Side-chain swaps in a nanobody against a PqqD family protein

The target, a PqqD family protein from Bacillota: MKKNNNVISENYLERKPARPEGISWSADENGIVTLDIENTGAFNRIAQKLLKKPKVTHIHLDEIGSFVWPLLDGEKNIIELGKEVEKHFGEKANPLYERLAKYFQILDSYHFVEWK

The starting nanobody: DVQLVESGGGLVQPGGSLRLSCAYSGSTDLIDVIDWYRQAPGKERELVAGIVLRPSLKADSTNYADSVKGRFTISRDSAKNTVYLQMNSLKPEDTAVYYCNANVFLPGLTIEYWGQGTQVTVSS

Predicted structure:
């Protein structure tokens, strides 16, 4: 047995996430955010050259993720973002920093976030 | 990243059959559900059939819209990374663009992918 995969790095929470310029997004009347990502894979590049319309990937964020997304300005770190989430959602956000770290880890793995 | 490519559409007489294919590629081991949708001119896009790709999801392995139940069958060949929609006893009202749709369920978000669609026309 090897790793402590429940430990959040202290340095990770000090990182400052920002929304990438190339990601379109919208919020519905309930504040739920959808990200619209153009497909950029090798197959899609070939299809684009053959005059096929690019496919768009839709990312539907949950309630807390939707609240956080507009706050990503490259100025606030994850600790500061967590304070805003806790202020707005209270106990519903628990376990707060585990959820936020996972949220950003997933966004990062898909290149939906930049780091300042 | 996931890409979906539909094929198998065409023109067919009423009562005929077609088999649609949805080839999926990229990060395919993450796909939880593949659905077929269709959209006829001037109508809303509607769910036709769906299949669960991951056994850890505690849902029915397949589901169908009432309008196609008994006539359409969704299936998969995981070795070929392809989901099929077998359409039998086709009717003129089945005429539509058919879209493959994939969903990845992650903590805090759902990633939804669409194909470009394939036209099915049922006409004498």
């Amino acid at each position: 047995m090897k790793k402590n995969n429940n430990v959040i790095s202290e340095n990770y929470l000090e990182r400052k996430p920002a929304r990438p310029e190339g990601i379109s997004w919208s919020a519905d009347e309930n504040g739920i955010v959808t990200l619209d990502i153009e497909n950029t894979g090798a197959f899609n590049r070939i299809a684009q050259k053959l005059l096929k319309k690019p496919k768009v990937t839709h990312i539907h964020l949950d309630e807390i993720g939707s609240f956080v997304w507009p706050l990503l300005d490259g100025e606030k770190n994850i600790i500061e973002l967590g304070k805003e989430v806790e202020k707005h959602f209270g106990e519903k956000a628990n376990p707060l920093y585990e959820r936020l770290a996972k949220y950003f880890q997933i966004l990062d793995s898909y290149h939906f976030v930049e780091w300042k | 990243d996931v890409q979906l490519v539909e094929s198998g559409g065409g023109l067919v007489q009423p009562g005929g059959s077609l088999r649609l294919s949805c080839a999926y590629s990229g990060s395919t081991d993450l796909i939880d559900v593949i659905d077929w949708y269709r959209q006829a001119p001037g109508k809303e896009r509607e769910l036709v059939a769906g299949i669960v790709l991951r056994p850890s999801l505690k849902a029915d392995s397949t589901n169908y819209a009432d309008s196609v139940k008994g006539r359409f069958t969704i299936s998969r060949d995981s070795a070929k990374n392809t989901v099929y929609l077998q359409m039998n006893s086709l009717k003129p009202e089945d005429t539509a663009v058919y879209y493959c749709n994939a969903n990845v369920f992650l903590p805090g978000l759902t990633i939804e992918y669409w194909g470009q669609g394939t036209q099915v026309t049922v006409s004498s």

The target site includes a strand from K55 to L61, flanking loop residues, and a helical face carrying K102, Y103, I106, L107 and Y110. The binder's CDR3 loop runs along the strand, where G108, T110 and E112 form backbone hydrogen bonds with target D62, H60 and H58. Between them, binder L109 and I111 rest against hydrophobic side chains.

Numbering is sequential along each chain, not by an antibody scheme. Every swap is in the binder, and each trial starts from the working design, the best so far. All structures and binding outcomes here are computed, and none is measured.

Problem 1. What do the CDR3 swaps L109M/I111M do?

Solution. The modelled interface improves, and both enter the working design. M109 keeps leucine's contacts with target I59, L61 and I106 and adds Y103 and L107. M111 keeps target I59 and Y110 and adds F112, while binder L106 loses target Y110. Flexible methionines may fill the space between strand and helix better, though neither swap can be credited alone.

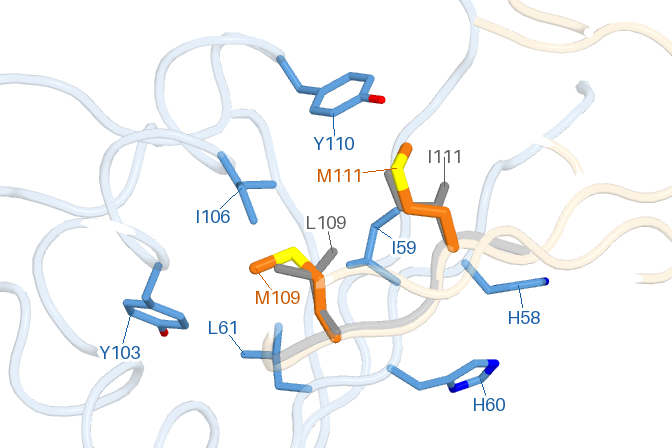
L109M/I111M near target I59, L61, Y103, I106 and Y110, with old side chains gray, new ones orange and target residues blue. In every panel, a dashed line is a polar contact in that particular model; the text follows the consensus of the predictions, so the two can differ.

Problem 2. How does L106F, an aromatic swap in CDR3, fare?

Solution. It underperforms badly in silico and is dropped. Leucine touches target I106, while phenylalanine touches both I106 and Y110, so the contacts do not explain the loss.

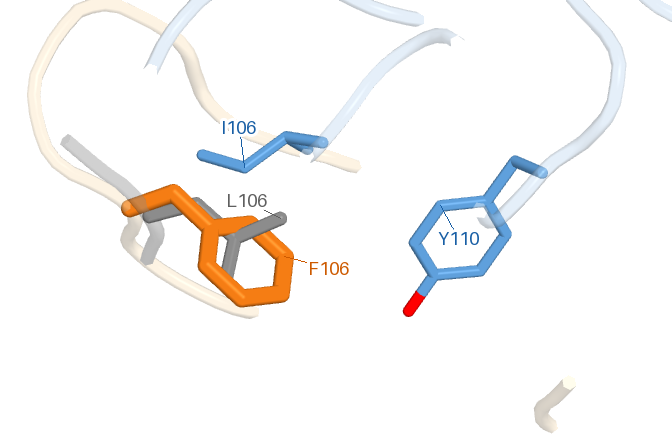
L106F beside target I106 and Y110.

Problem 3. What follows from Y113G, at the end of CDR3?

Solution. The variant is far less likely to bind, by the model. Tyrosine lies against target T57, and with glycine the binder cannot be placed reliably. Lost packing and a looser backbone may both contribute.

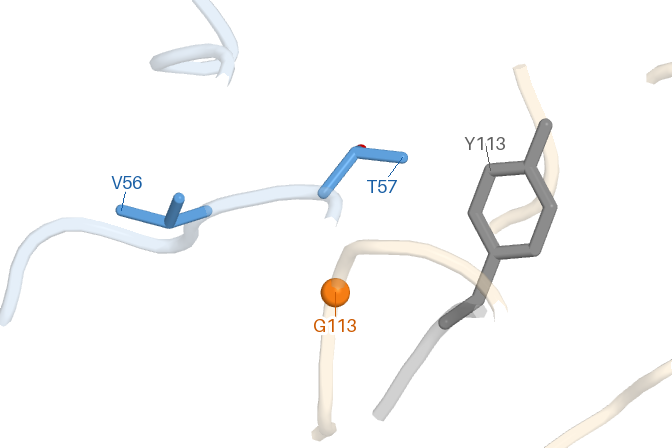
Y113G overlaid on the earlier pose, near target V56 and T57.

Problem 4. What about Y113M at the same position?

Solution. This swap is expected to help, and it is kept. Methionine preserves the contact with target T57, and binder framework residue L4 picks up a backbone hydrogen bond to target K55. The position seems to need a side chain for packing, but not a ring.

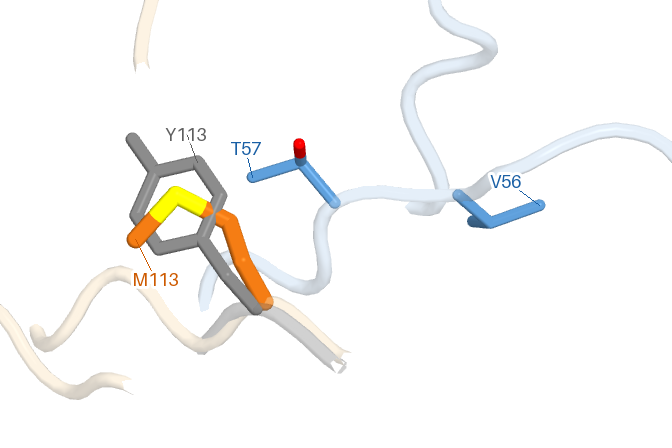
Y113M beside target V56 and T57.

Problem 5. How does CDR3 respond to M111S/E112Q?

Solution. The modelled interface deteriorates sharply, leaving no dependable pose. M111 had covered target I59 and Y110, which small, polar serine is poorly suited to do. E112 had hydrogen-bonded to target H60 and the backbone of H58. Either swap could be responsible.

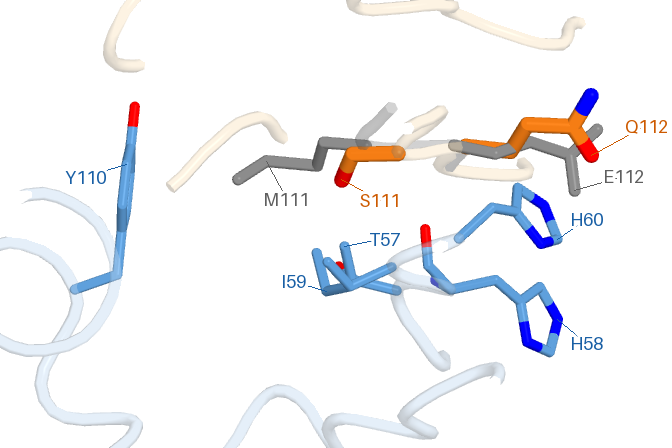
M111S/E112Q overlaid on the earlier pose, near target H58, I59, H60 and Y110.

Problem 6. What does E112Q do alone?

Solution. It is expected to hurt greatly, even with M111 intact. Glutamine could in principle keep the bonds to target H58 and H60, yet the binder's placement becomes uncertain. The side chains are similar in shape, which suggests that glutamate's negative charge matters.

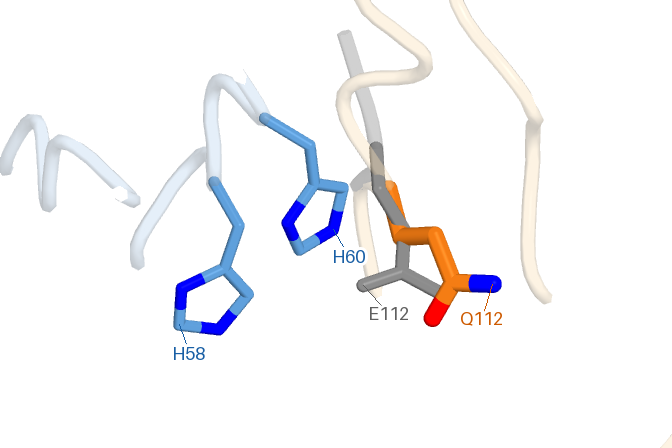
E112Q overlaid on the earlier pose, near target H58 and H60.

Problem 7. What is the effect of P107F in CDR3?

Solution. Binding becomes much less likely, by the model. Proline sits against target K102 and I106, whereas the variant finds no convincing position. Proline may hold a bend in the loop, or phenylalanine may be too bulky.

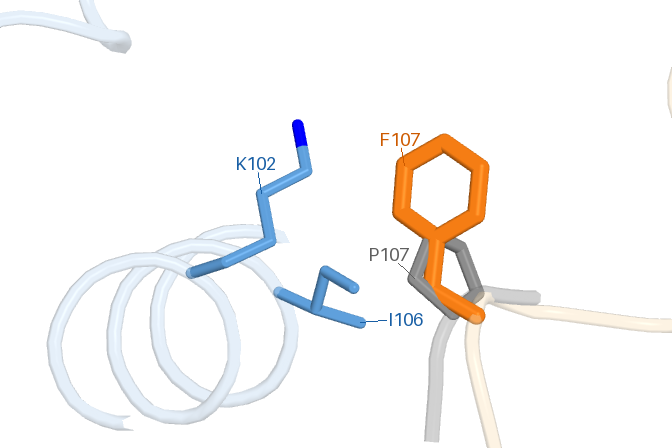
P107F overlaid on the earlier pose, near target K102 and I106.

Problem 8. G108P/T110P puts prolines into CDR3. What results?

Solution. The pair underperforms severely in silico, with no trustworthy pose. G108 and T110 had paired with the backbone of target D62 and H60. Proline lacks an amide hydrogen and restricts backbone shape, so either swap could break that pairing.

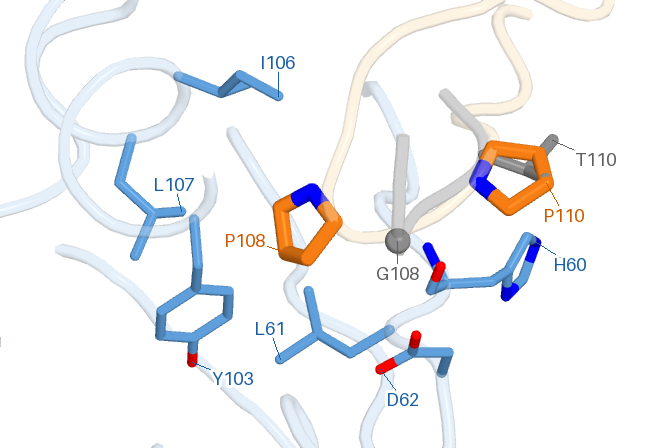
G108P/T110P overlaid on the earlier pose, near target H60, L61 and D62.

Problem 9. How does M109G compare with the working design?

Solution. It is far less likely to bind, by the model, and its placement is unresolved. Methionine touches target I59, L61, Y103, I106 and L107. Glycine presumably leaves this hydrophobic pocket empty.

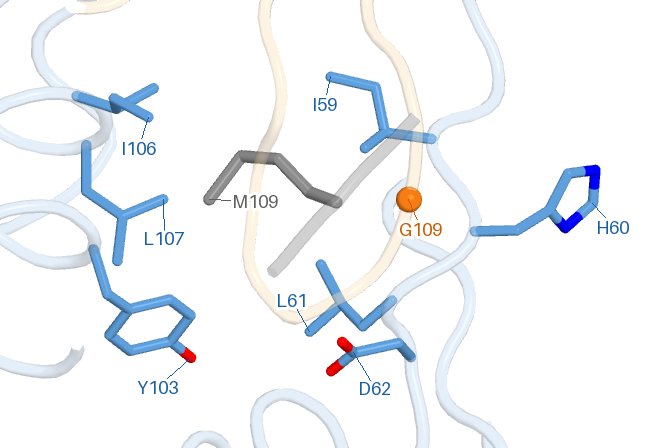
M109G among target I59, L61, Y103, I106 and L107.

Problem 10. What happens with L30V/E112L, spanning CDR1 and CDR3?

Solution. The modelled interface deteriorates greatly, and no clear pose emerges. L30 only grazes target Y110, while E112 bonds to target H58 and H60. Given trial 6, losing glutamate is the likelier cause, though L30V is not tested alone.

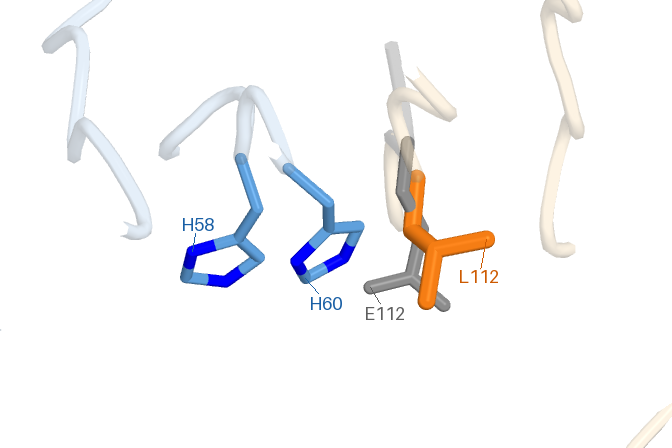
E112L overlaid on the earlier pose, near target H58 and H60.

Problem 11. What does a positive charge, introduced by G108K, do?

Solution. The swap is expected to hurt badly. Glycine bonds to the backbone of target D62, and although lysine might attract that acidic residue, the variant has no reliable pose. The loop may need glycine's small size or unusual backbone angles.

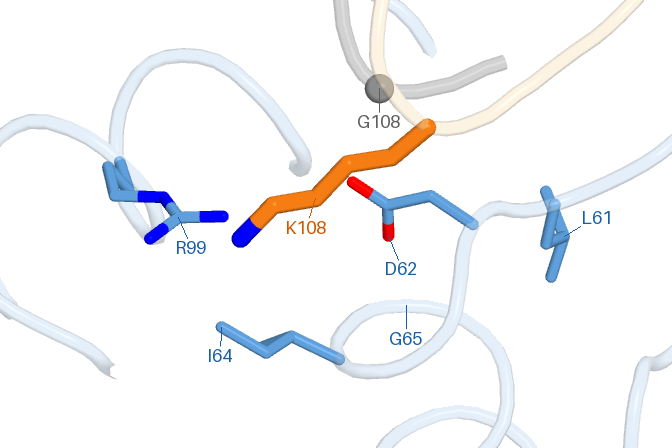
G108K overlaid on the earlier pose, near target L61, D62 and R99.

Problem 12. How does L106F fare in the working design that carries M113?

Solution. It outperforms in silico and is kept. Leucine here touches target Y110, while phenylalanine reaches both I106 and Y110, and the pose shifts. Binder D1 gains a salt bridge with target K53, M111 reaches target V56, and E112 pairs with the backbone of target T57. Binder L4, P107 and E112 lose their links to target K55, I106 and H60, respectively. The sequence differs from trial 2 only at 113, so methionine there may permit an arrangement that suits the ring.

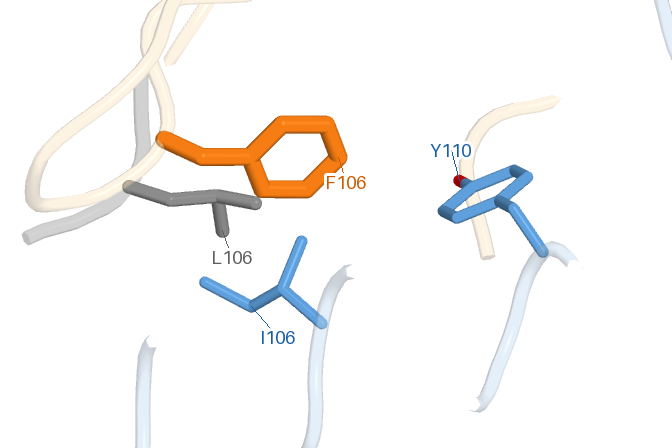
L106F beside target I106 and Y110.

Problem 13. What comes of M111I, which restores the starting residue?

Solution. The modelled interface deteriorates, so M111 stays. Isoleucine touches the same target residues, V56, I59 and Y110, but binder D1 loses its salt bridge with target K53. The branched side chain may seat the binder a little differently.

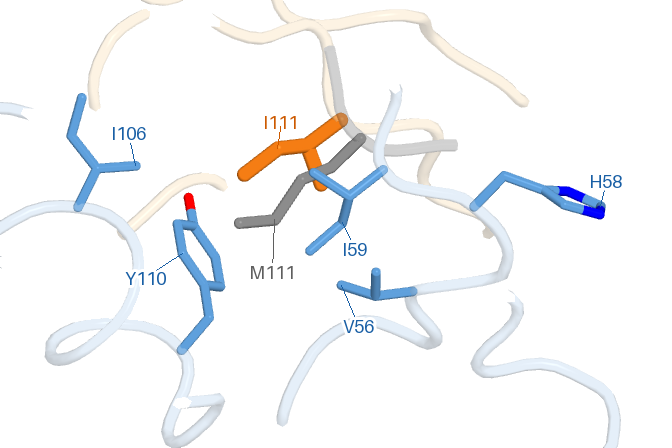
M111I among target V56, I59 and Y110.

Problem 14. What does the charge reversal E112K do?

Solution. It makes binding far less likely, by the model. Glutamate now bonds to target T57 and H58 through both backbone and side chain, while lysine yields no settled pose. As with glutamine and leucine, the missing carboxylate is a plausible cause.

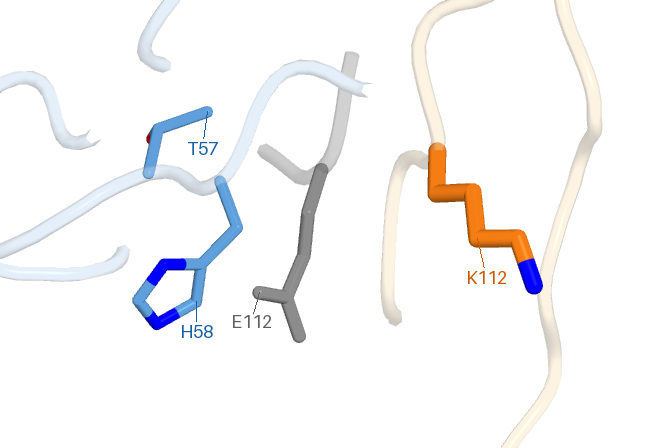
E112K beside target T57 and H58.

Problem 15. How does the CDR3 pair M109G/M113Y perform?

Solution. It underperforms heavily in silico and cannot be placed with confidence. It removes the side chain spanning the target's strand and helix, and replaces M113, which now lies against target P54, V56 and Y110. M109G was very costly alone and may suffice to explain this.

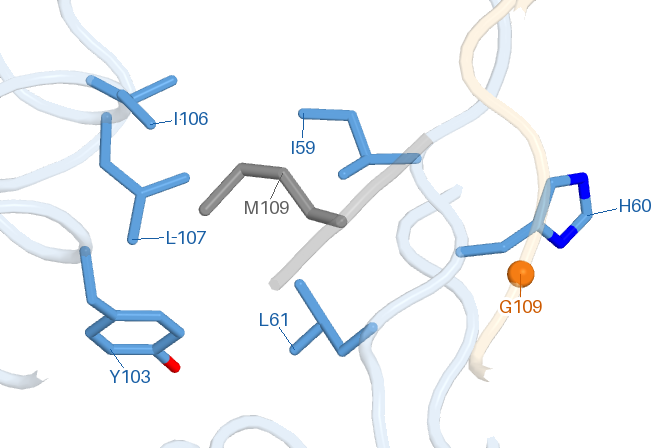
M109G overlaid on the earlier pose, near target I59, L61, Y103, I106 and L107.

Problem 16. What does a longer polar side chain, from T110Q, bring?

Solution. It is expected to hurt and is not kept. Glutamine retains the backbone bond with target H60 and also leans on that residue, while binder L4 gains contact with target P54. These added contacts leave the decline unexplained.

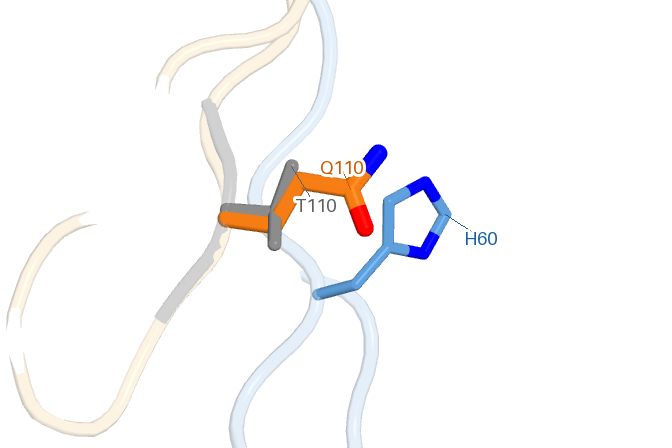
T110Q beside target H60.

Problem 17. What do the neighbouring swaps F106M/P107W do?

Solution. The modelled interface deteriorates severely, with no credible pose. F106 had covered target I106 and Y110, and P107 had touched target K102. Replacing proline with a large ring echoes trial 7, but losing phenylalanine may also count.

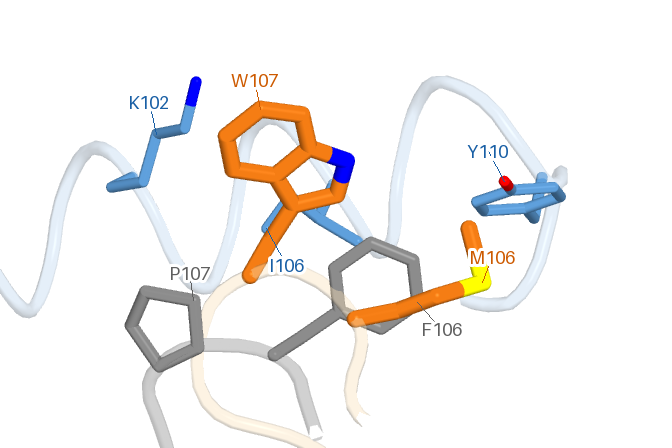
F106M/P107W near target K102, I106 and Y110.

Problem 18. What is the outcome of V33A/M113Y, in CDR1 and CDR3?

Solution. By the model, the variant is much less likely to bind, and its pose is uncertain. Tyrosine may fit poorly where M113 meets target P54, V56 and Y110, consistent with trial 2, which also combines F106 and Y113. V33 has no consistent target contact, but an effect on loop support cannot be excluded.

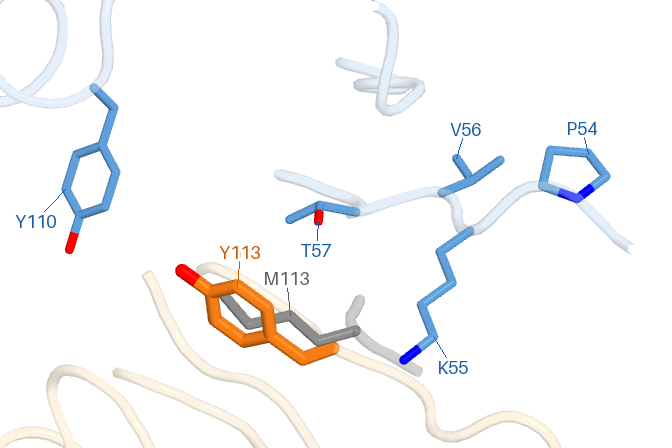
M113Y near target P54, V56, T57 and Y110.

Problem 19. T110V exchanges a hydroxyl for a methyl group. What changes?

Solution. It performs about the same in silico, and the working design keeps T110. Valine preserves the backbone bond with target H60, so the hydroxyl appears dispensable. Unlike glutamine, both residues are β-branched, a shape that tends to favor strands.

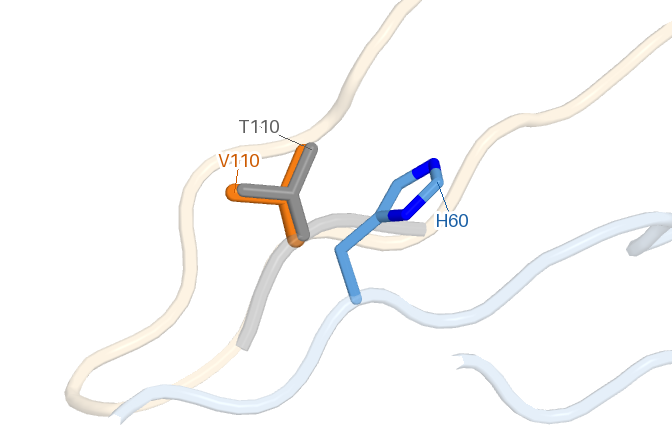
T110V beside target H60.

The best design overall carries L106F/L109M/I111M/Y113M: DVQLVESGGGLVQPGGSLRLSCAYSGSTDLIDVIDWYRQAPGKERELVAGIVLRPSLKADSTNYADSVKGRFTISRDSAKNTVYLQMNSLKPEDTAVYYCNANVFFPGMTMEMWGQGTQVTVSS

It is far more likely to bind than the start, by the model, and its predicted interface is moderately confident.

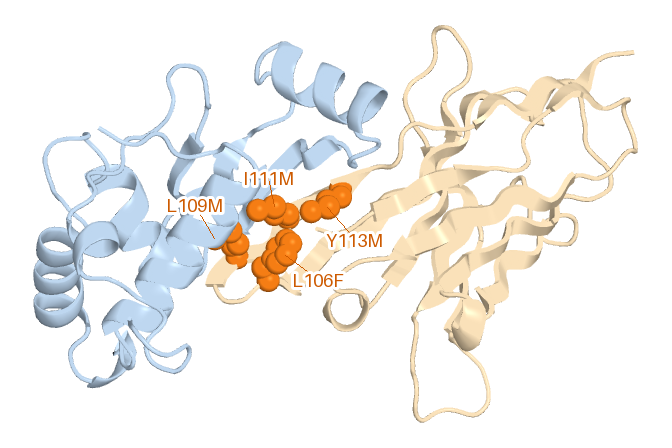
The final complex, with the target pale blue, the binder pale orange and side chains that differ from the start as orange spheres.

For this target, the predictions favor a CDR3 that pairs along the strand, with binder G108, T110 and E112 bonding to the backbone of target D62, H60, H58 and T57. In the framework, W114 extends the pairing to target K55, and D1 meets target K53. They favor methionine at binder 109, 111 and 113 against the hydrophobic surface of strand and helix, and phenylalanine at 106 when M113 is present. They also favor keeping proline at 107, glycine at 108 and glutamate at 112, with threonine or valine at 110. Swaps to avoid, by the model, are those that strip the side chain from 109 or 113, remove the charge at 112, add bulk at 107 or 108, or put prolines into the paired backbone.